The target is 7,8-dihydroneopterin aldolase from a Chloroflexota bacterium.

Target sequence: MNHSSDRIILNEMNFFAYHGVYPDEKKNGQNFIVDLELYTDLSTAGKSDNLKHTIDYSNVYEIIKQIMETSSKNLLESLCEEISKTLLESFKISSVRIKIKKPDIKLSGDEIGYAAIEIFRTKI

Starting antibody Fv: VH: EVQLVESGGGLVQPGGSLRLSCAASGLTLIFYIMSWVRQAPGKGLEWVSVFIFKGKTNNADSVKGRFTISRDNSKNTLYLQMNSLRAEDTAVYYCARTSFGGDMDVWGQGTTVTVSS VL: DIQMTQSPSSLSASVGDRVTITCRASQSINSYLNWYQQKPGKAPKLLIYADTSLESGVPSRFSGSGSGTDFTLTISSLQPEDFAIYYCQEGDLDEGTFTFGPGTKVDIK

Backbone model:
Amino acid sequence: MNHSSDRIILNEMNFFAYHGVYPDEKKNGQNFIVDLELYTDLSTAGKSDNLKHTIDYSNVYEIIKQIMETSSKNLLESLCEEISKTLLESFKISSVRIKIKKPDIKLSGDEIGYAAIEIFRTKI
Amino acid sequence: EVQLVESGGGLVQPGGSLRLSCAASGLTLIFYIMSWVRQAPGKGLEWVSVFIFKGKTNNADSVKGRFTISRDNSKNTLYLQMNSLRAEDTAVYYCARTSFGGDMDVWGQGTTVTVSS
Amino acid sequence: DIQMTQSPSSLSASVGDRVTITCRASQSINSYLNWYQQKPGKAPKLLIYADTSLESGVPSRFSGSGSGTDFTLTISSLQPEDFAIYYCQEGDLDEGTFTFGPGTKVDIK
């Protein structure tokens, strides 16, 4: 049976942080919303009902929180790269999809819903 | 690409203190679980200490109360403060990156601590 | 407290031999069992993690098996570079504790 699309999902993780290229972003901060998919075979945990056979997503959250709250990056692309690298090195997963939103962004003084970067990375 | 380099070992008298350092490159230490593991001359591996998230740490019973693991985020360096040293603390000390599965996939080369009169 | 033993403590073997090393826990472990290789003067190297999973870059002649209290590392056809000491290890991040076995030395015959 092919389980290549099995994944653990953490969506709508909200962080207040100081990422961005503009001075007021760096000074005042803003909210960021992170959506995450971790690709791993879930069949063993599903059969055994044993937490050891899956990934404890509270540990995943703590890594993301640490990176989001202790870093100051210019670009969302850089945040996405750091988070994906750290997760792939820390957990036994095949790939990760990560999306980071700026929900309070204004373009030309106008409010929009959000701007976001989404990447997909595979363990080498 | 990922490297861990231990330093700070040396000769010390019983009851003395040393601080070991583990400098990391190719990773940002504060995002990872880190351990210290030691090996006495001619003996096996013995886990010593772990640093987890939120400053959660734990020490092996043999060193509890005497050793303290810490890190300096600005220097990307892990430390092991060793106090009240005893002859049985004589060993090569390794730092290692520890995964959430409990395995240690990246190791430094080790630094030697000798405790003797 | 969990005690780990390894059997045999040492062995001599020839290139091409099938080698089996056993690790036994004093009680059933709730964590993963990992295997390491260590050569003289070098740091340990991870071979097997999560009981049976082969670490990247490790030759397929290495395999892990077992569960509960009894675990086995197998080298299907011993090579000259495999003469080393092999350690098993369990680690429990919830307890924050890690235990290594005493090691098994594999020597050239």
């Amino acid at each position: 049976m092919n389980h290549s699309s099995d994944r653990i999902i953490l969506n709508e993780m909200n962080f207040f942080a100081y990422h961005g290229v503009y001075p007021d972003e760096k000074k005042n901060g803003q909210n960021f919303i992170v959506d995450l998919e971790l690709y791993t075979d879930l069949s063993t945990a599903g059969k055994s009902d044993n937490l050891k056979h899956t990934i404890d997503y509270s540990n995943v959250y703590e890594i993301i929180k640490q990176i989001m709250e202790t870093s100051s990056k210019n670009l969302l692309e850089s945040l996405c790269e750091e988070i994906s690298k750290t997760l792939l090195e820390s957990f036994k997963i095949s790939s990760v999809r990560i999306k980071i939103k700026k929900p309070d962004i204004k373009l030309s003084g106008d409010e929009i819903g959000y701007a976001a970067i989404e990447i997909f990375r595979t363990k080498i | 690409e990922v490297q861990l380099v231990e330093s700070g070992g040396g000769l010390v008298q019983p009851g003395g203190s040393l601080r070991l350092s583990c400098a990391a490159s190719g990773l940002t230490l504060i995002f990872y679980i880190m351990s210290w593991v030691r090996q006495a001359p001619g003996k096996g591996l013995e886990w010593v200490s772990v640093f987890i998230f939120k400053g959660k740490t734990n020490n092996a019973d043999s060193v509890k109360g005497r050793f303290t693991i810490s890190r300096d985020n600005s220097k990307n360096t892990l430390y092991l403060q060793m106090n009240s040293l005893r002859a049985e603390d004589t060993a090569v000390y390794y730092c290692a990156r520890t995964s959430f599965g409990g395995d240690m996939d990246v190791w430094g080369q080790g630094t030697t601590v000798t405790v003797s009169s | 407290d969990i005690q780990m033993t390894q059997s045999p403590s040492s062995l001599s073997a020839s290139v091409g031999d099938r080698v089996t090393i056993t690790c036994r826990a004093s009680q059933s472990i709730n964590s993963y069992l990992n295997w390491y290789q260590q050569k003289p003067g070098k740091a340990p190297k991870l071979l097997i993690y999560a009981d049976t999973s082969l670490e990247s870059g490790v030759p397929s002649r290495f395999s892990g098996s077992g569960s509960g209290t009894d675990f086995t590392l197998t080298i299907s056809s011993l090579q000259p570079e495999d003469f080393a000491i092999y350690y098993c290890q369990e680690g429990d991040l919830d307890e924050g504790t890690f235990t290594f076995g005493p090691g098994t030395k594999v020597d050239i015959k």

All structures and binding effects here are computer predictions, with nothing measured.

Step 1 combines H:Y32A, L:N30F and L:Y49F, and predicted affinity is far lower. (H: and L: mark the antibody's heavy and light chains, each numbered sequentially; unprefixed residues are the target's.) Originally, H:Y32 in CDR-H1 packs against T86 and E89 and hydrogen-bonds to E89, while L:N30 rests on K52 and framework L:Y49 on K92. Alanine offers neither ring nor hydroxyl, but the variant has no reliable pose, and any of the substitutions could be responsible.

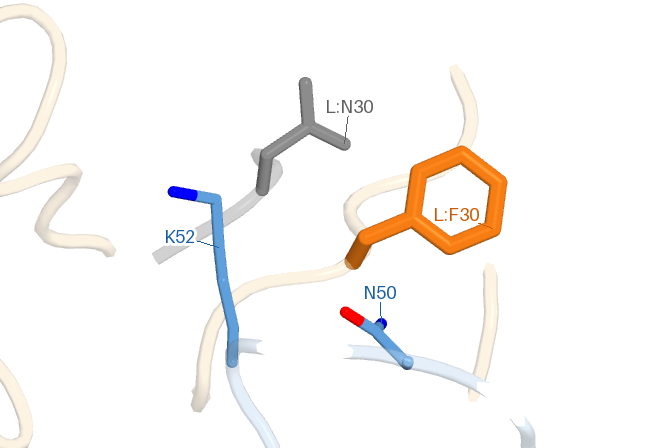
L:N30F beside N50 and K52, with the old side chain gray, the new one orange and target residues blue. The close-ups each come from a single predicted structure, whose polar contacts are dashed; the text follows the consensus of the predictions, so the two can differ.

Step 2 tries H:F31K, H:K54G and H:D103S, giving what is expected to be a much weaker binder. H:F31 normally lies against Q66, I67 and E82, while H:K54 and H:D103 form salt bridges with E62 and K92. No dependable pose emerges, plausibly because an aromatic contact and both charge pairs go at once.

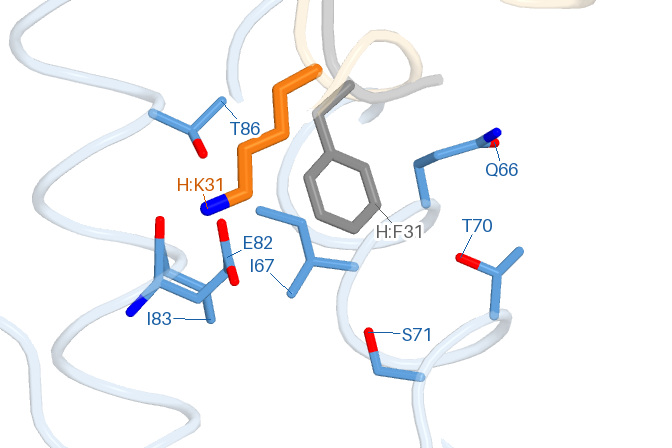
H:F31K, laid onto the earlier design's pose, near Q66, I67 and E82.

With H:F53L in step 3, the antibody is predicted to bind more tightly. The CDR-H2 phenylalanine packs against E62 and I63, whereas leucine keeps just the hydrophobic partner, I63. Elsewhere, H:T28 gains a hydrogen bond to E82. The smaller side chain may let the heavy chain settle better against the helical surface. This design becomes the incumbent.

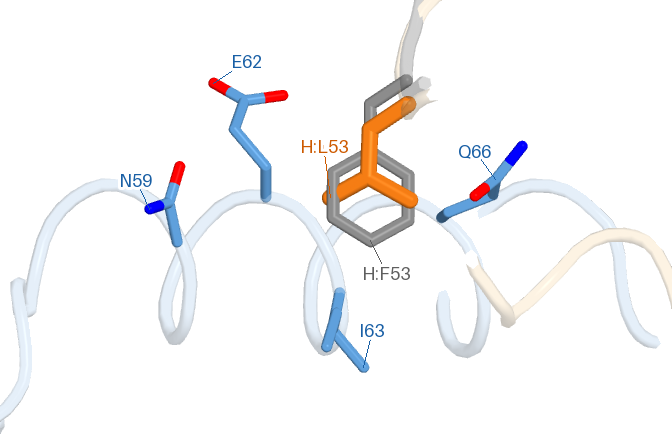
H:F53L with N59, E62, I63 and Q66.

Step 4 makes H:T28S, and predicted affinity is much lower than the incumbent's. Threonine supplies the new hydrogen bond to E82, and serine could in principle do the same, yet the complex cannot be placed with confidence. Threonine's methyl group may help shape CDR-H1, though the contacts don't explain so large a loss.

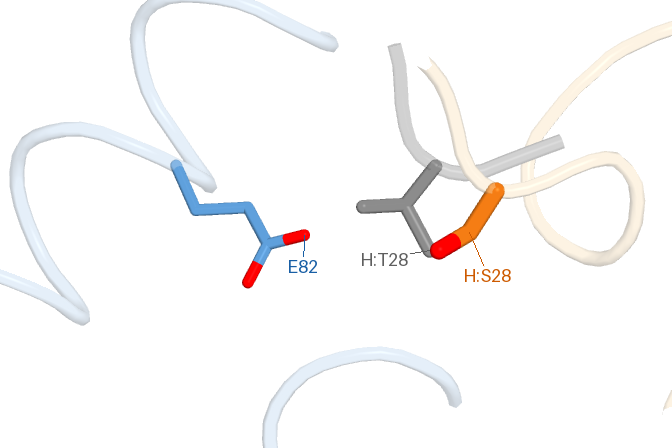
H:T28S next to E82.

H:F31V, in step 5, is predicted to bind far more weakly. No trustworthy pose remains to inspect. Valine is hydrophobic but short, and probably cannot span Q66, I67 and E82 as the phenyl ring does.

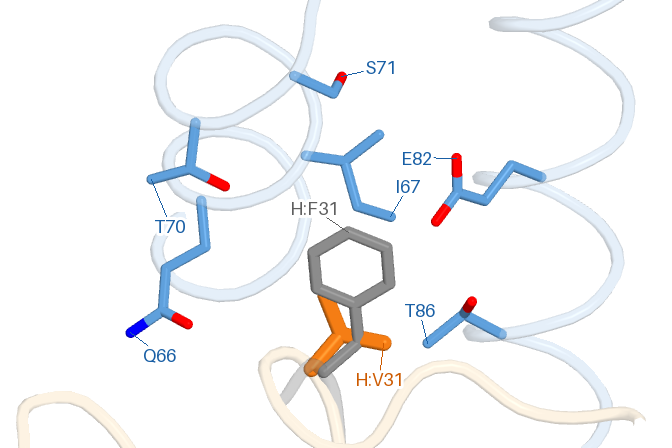
H:F31V among Q66, I67, T70 and E82.

Step 6 brings together H:T28N, H:S99Y and L:Y32W, and a much weaker binder is expected. In the incumbent, H:T28 bonds to E82, H:S99 in CDR-H3 grazes S90 and K92, and L:Y32 packs on K52 and hydrogen-bonds to its backbone. Larger side chains could crowd these sites or upset their hydrogen bonds, but with the pose uncertain, the cause stays open.

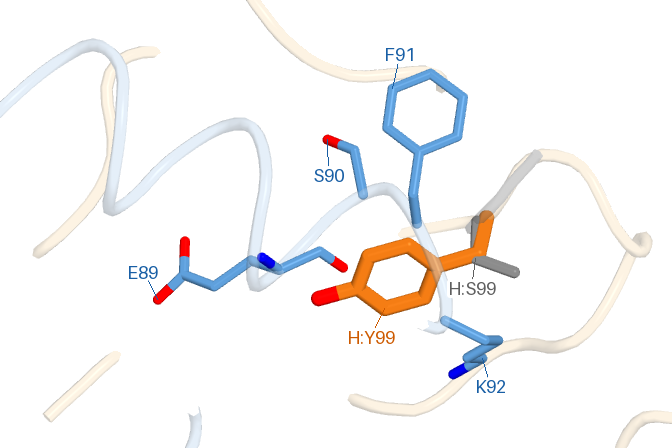
H:S99Y, overlaid on the earlier design's pose, near E89, S90, F91 and K92.

For H:R97K, L:Y49S and L:D51A in step 7, predicted affinity is again far lower. H:R97 packs against E89 and forms a salt bridge with it, L:Y49 leans on K92, and L:D51 pairs with K52. Lysine keeps the charge but lacks arginine's flat, multi-donor tip, while the light-chain substitutions remove a ring and an acid. The variant docks unconvincingly, and these effects cannot be separated.

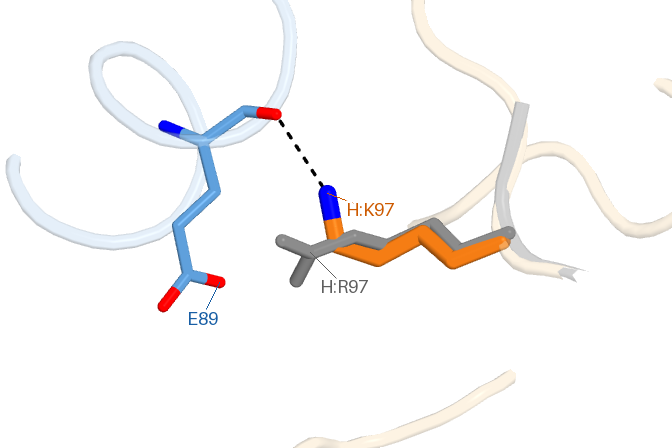
H:R97K beside E89.

Step 8 introduces H:D105N, which is expected to be a stronger binder. This CDR-H3 position only brushes E89, before and after, so the likely benefit is removing a negative charge near a target carboxylate. L:A50 also gains packing on K92. The improvement comes despite losing the H:D103 salt bridge to K92 and a backbone hydrogen bond from H:I30 to Q66. The incumbent now carries H:F53L and H:D105N.

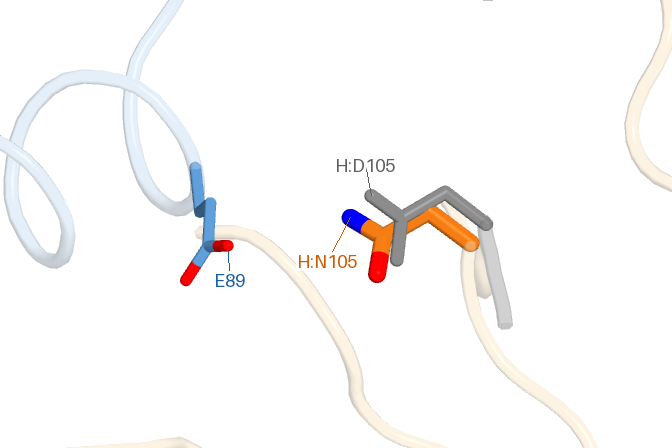
H:D105N beside E89.

The step 9 variant, with H:Y32D, H:L53K and L:S53R, is predicted to bind much more weakly. Beforehand, H:Y32 hydrogen-bonds to T86 and E89, H:L53 lightly touches N59, E62 and I63, and L:S53 hydrogen-bonds to K92. There is no credible new pose. Charge repulsion is a reasonable suspect, since aspartate would sit near E89 and arginine near K92.

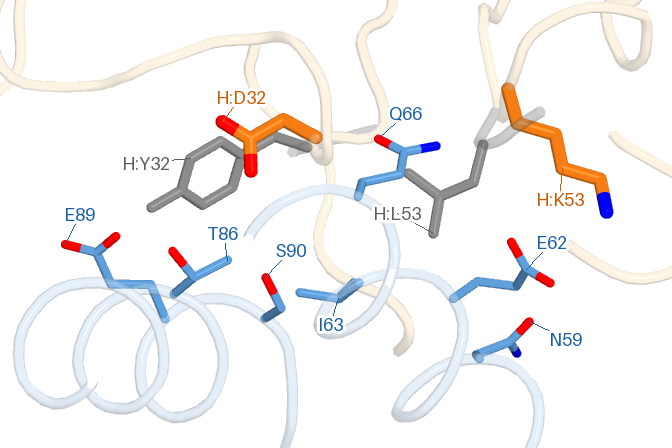
H:Y32D and H:L53K, laid onto the earlier design's pose, with E62, I63, T86 and E89.

Step 10 applies H:G26E, H:S99A and L:E55Q, and predicted affinity is higher. H:E26 only skims K85, giving up the backbone hydrogen bond that glycine makes there. H:A99 packs on S90 just as serine does, and L:55 has no lasting target contact in either form. The contacts don't account for the gain or single out a substitution. All three join the incumbent.

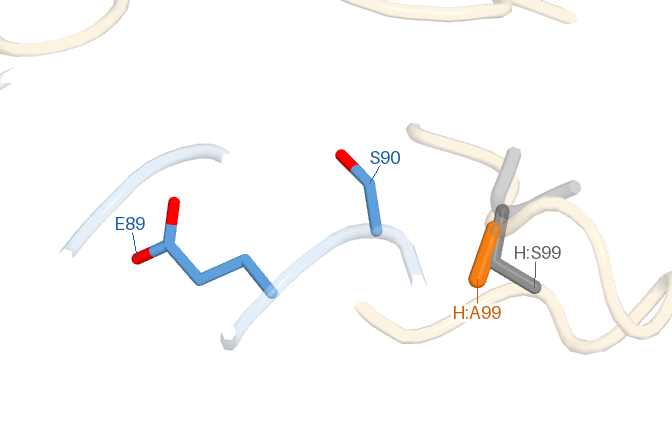
H:S99A with E89 and S90.

After H:N105E in step 11, the design is expected to be a far weaker binder. In the current incumbent, H:N105 hydrogen-bonds to the backbone of E89, whereas glutamate makes no persistent contact. It lacks the amide donor and restores a negative charge. Asparagine has now outperformed both acids, suggesting that this spot prefers a neutral hydrogen-bond donor.

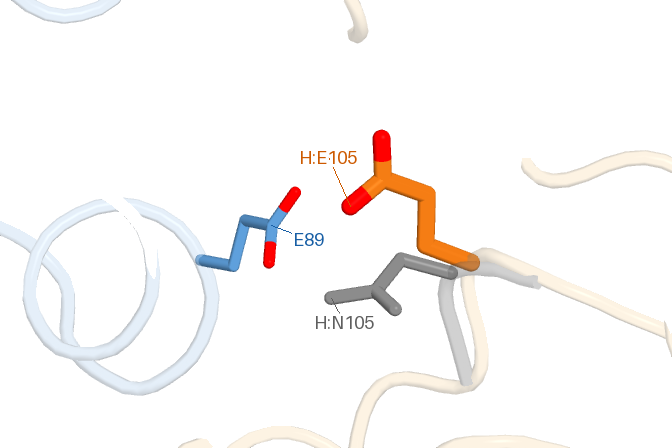
H:N105E near E89.

Step 12 tests H:K54S, H:R97P and H:F100W, and binding is predicted to be much weaker. H:K54 ordinarily rests on E62, and H:R97 pairs with E89 despite lying near the positive K85. H:F100 nestles among N59, I63, S90 and F91, with a backbone-to-backbone hydrogen bond to S90. Proline cannot make the salt bridge and tryptophan may be too bulky, but no pose is firm enough to check.

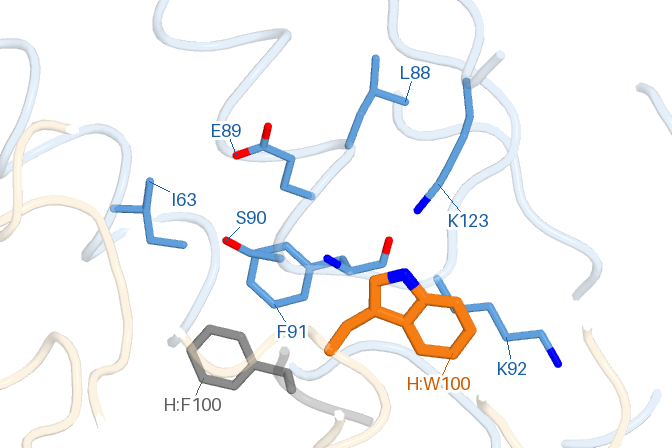
H:F100W with I63, S90, F91 and K92.

Predicted affinity is lower with H:Y32H in step 13. Histidine still packs on T86 but loses tyrosine's hydrogen bonds to T86 and E89, presumably because it is too short to place a polar group where the hydroxyl sits. H:E26 gains a backbone hydrogen bond to K85, which does not make up the difference.

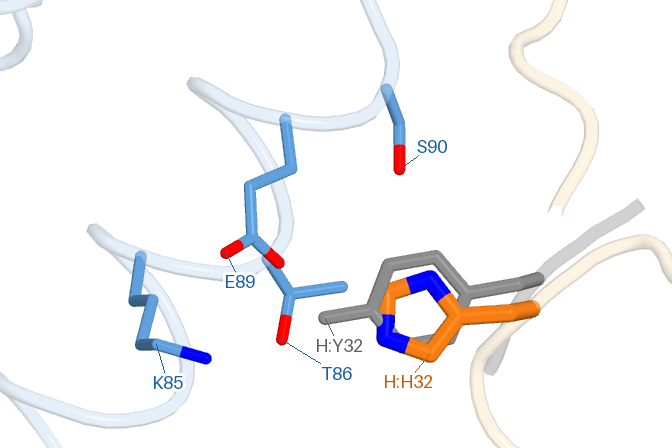
H:Y32H with K85, T86, E89 and S90.

Step 14, H:F31P, is predicted to bind more weakly. Proline keeps I67 and picks up T86 but lets go of Q66 and E82, while neighboring H:I30 now packs on Q66. As with valine, a compact side chain seems unable to replace the broad aromatic ring. Why proline costs less than valine is unclear.

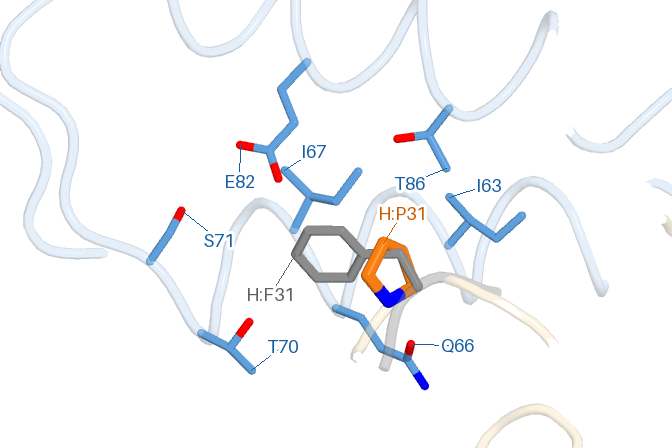
H:F31P among Q66, I67, E82 and T86.

Step 15 makes H:E26S, H:Y32R and L:Y49N, and predicted affinity is far lower. H:S26 forms a backbone hydrogen bond to K85. H:R32 retains tyrosine's packing and hydrogen bond with T86, and its link to E89 becomes a salt bridge. L:N49 loses tyrosine's light touch on K92 and K123. Elsewhere, L:Y32 gains packing on H53, and H:R97 is no longer close to K85. These mostly attractive changes don't explain the loss, a reminder that a new salt bridge guarantees nothing.

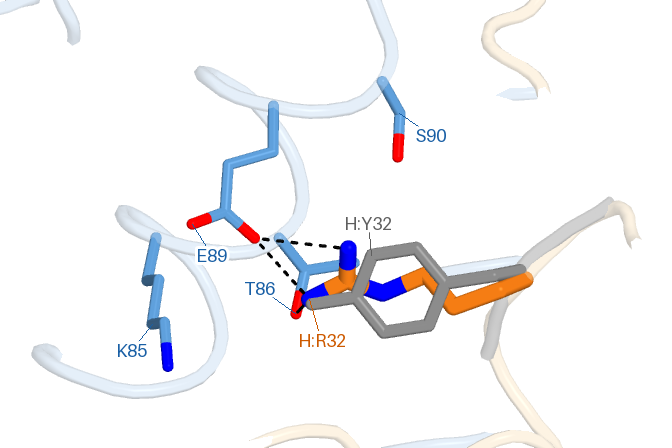
H:Y32R with K85, T86, E89 and S90.

The best design is the step 10 incumbent, carrying H:G26E, H:F53L, H:S99A, H:D105N and L:E55Q. It is predicted to bind far more tightly than the starting antibody, with moderate confidence in the modelled interface.

Final sequence: VH: EVQLVESGGGLVQPGGSLRLSCAASELTLIFYIMSWVRQAPGKGLEWVSVFILKGKTNNADSVKGRFTISRDNSKNTLYLQMNSLRAEDTAVYYCARTAFGGDMNVWGQGTTVTVSS VL: DIQMTQSPSSLSASVGDRVTITCRASQSINSYLNWYQQKPGKAPKLLIYADTSLQSGVPSRFSGSGSGTDFTLTISSLQPEDFAIYYCQEGDLDEGTFTFGPGTKVDIK

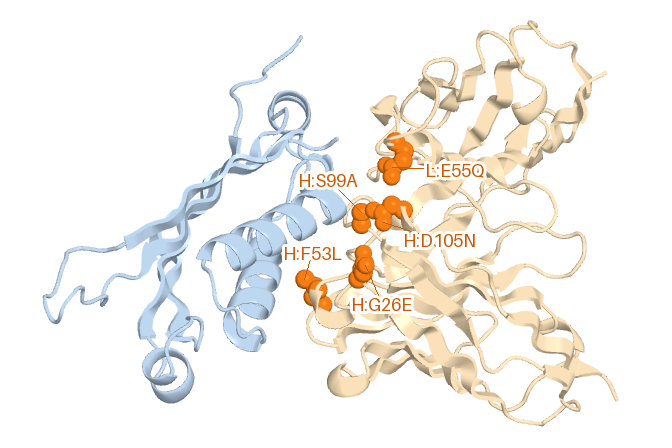
The final complex, with the target pale blue, the binder pale orange and side chains that differ from the start as orange spheres.

For this target, the predictions favor a mainly heavy-chain grip on the helical surface spanning N59 to T70 and E82 to S90. Single substitutions give the clearest guidance: phenylalanine at H:31 to cover Q66, I67 and E82, tyrosine at H:32 to reach T86 and E89, leucine at H:53 against I63, and a neutral amide at H:105 for the E89 backbone. Threonine is also preferred over serine at H:28.

The remaining contacts look worth keeping, though none is tested alone. H:F100 supplies a ring near I63 and F91, H:R97 a positive partner for E89, and H:A99 a small side chain against S90. Around them, H:I30 packs on T70, H:K54 on E62 and L:A50 on K92, while L:D92 offers K52 a negative partner.

The predictions argue against shrinking the aromatics at H:31 and H:32, putting an acid at H:105 beside E89, or replacing several established contact residues at once.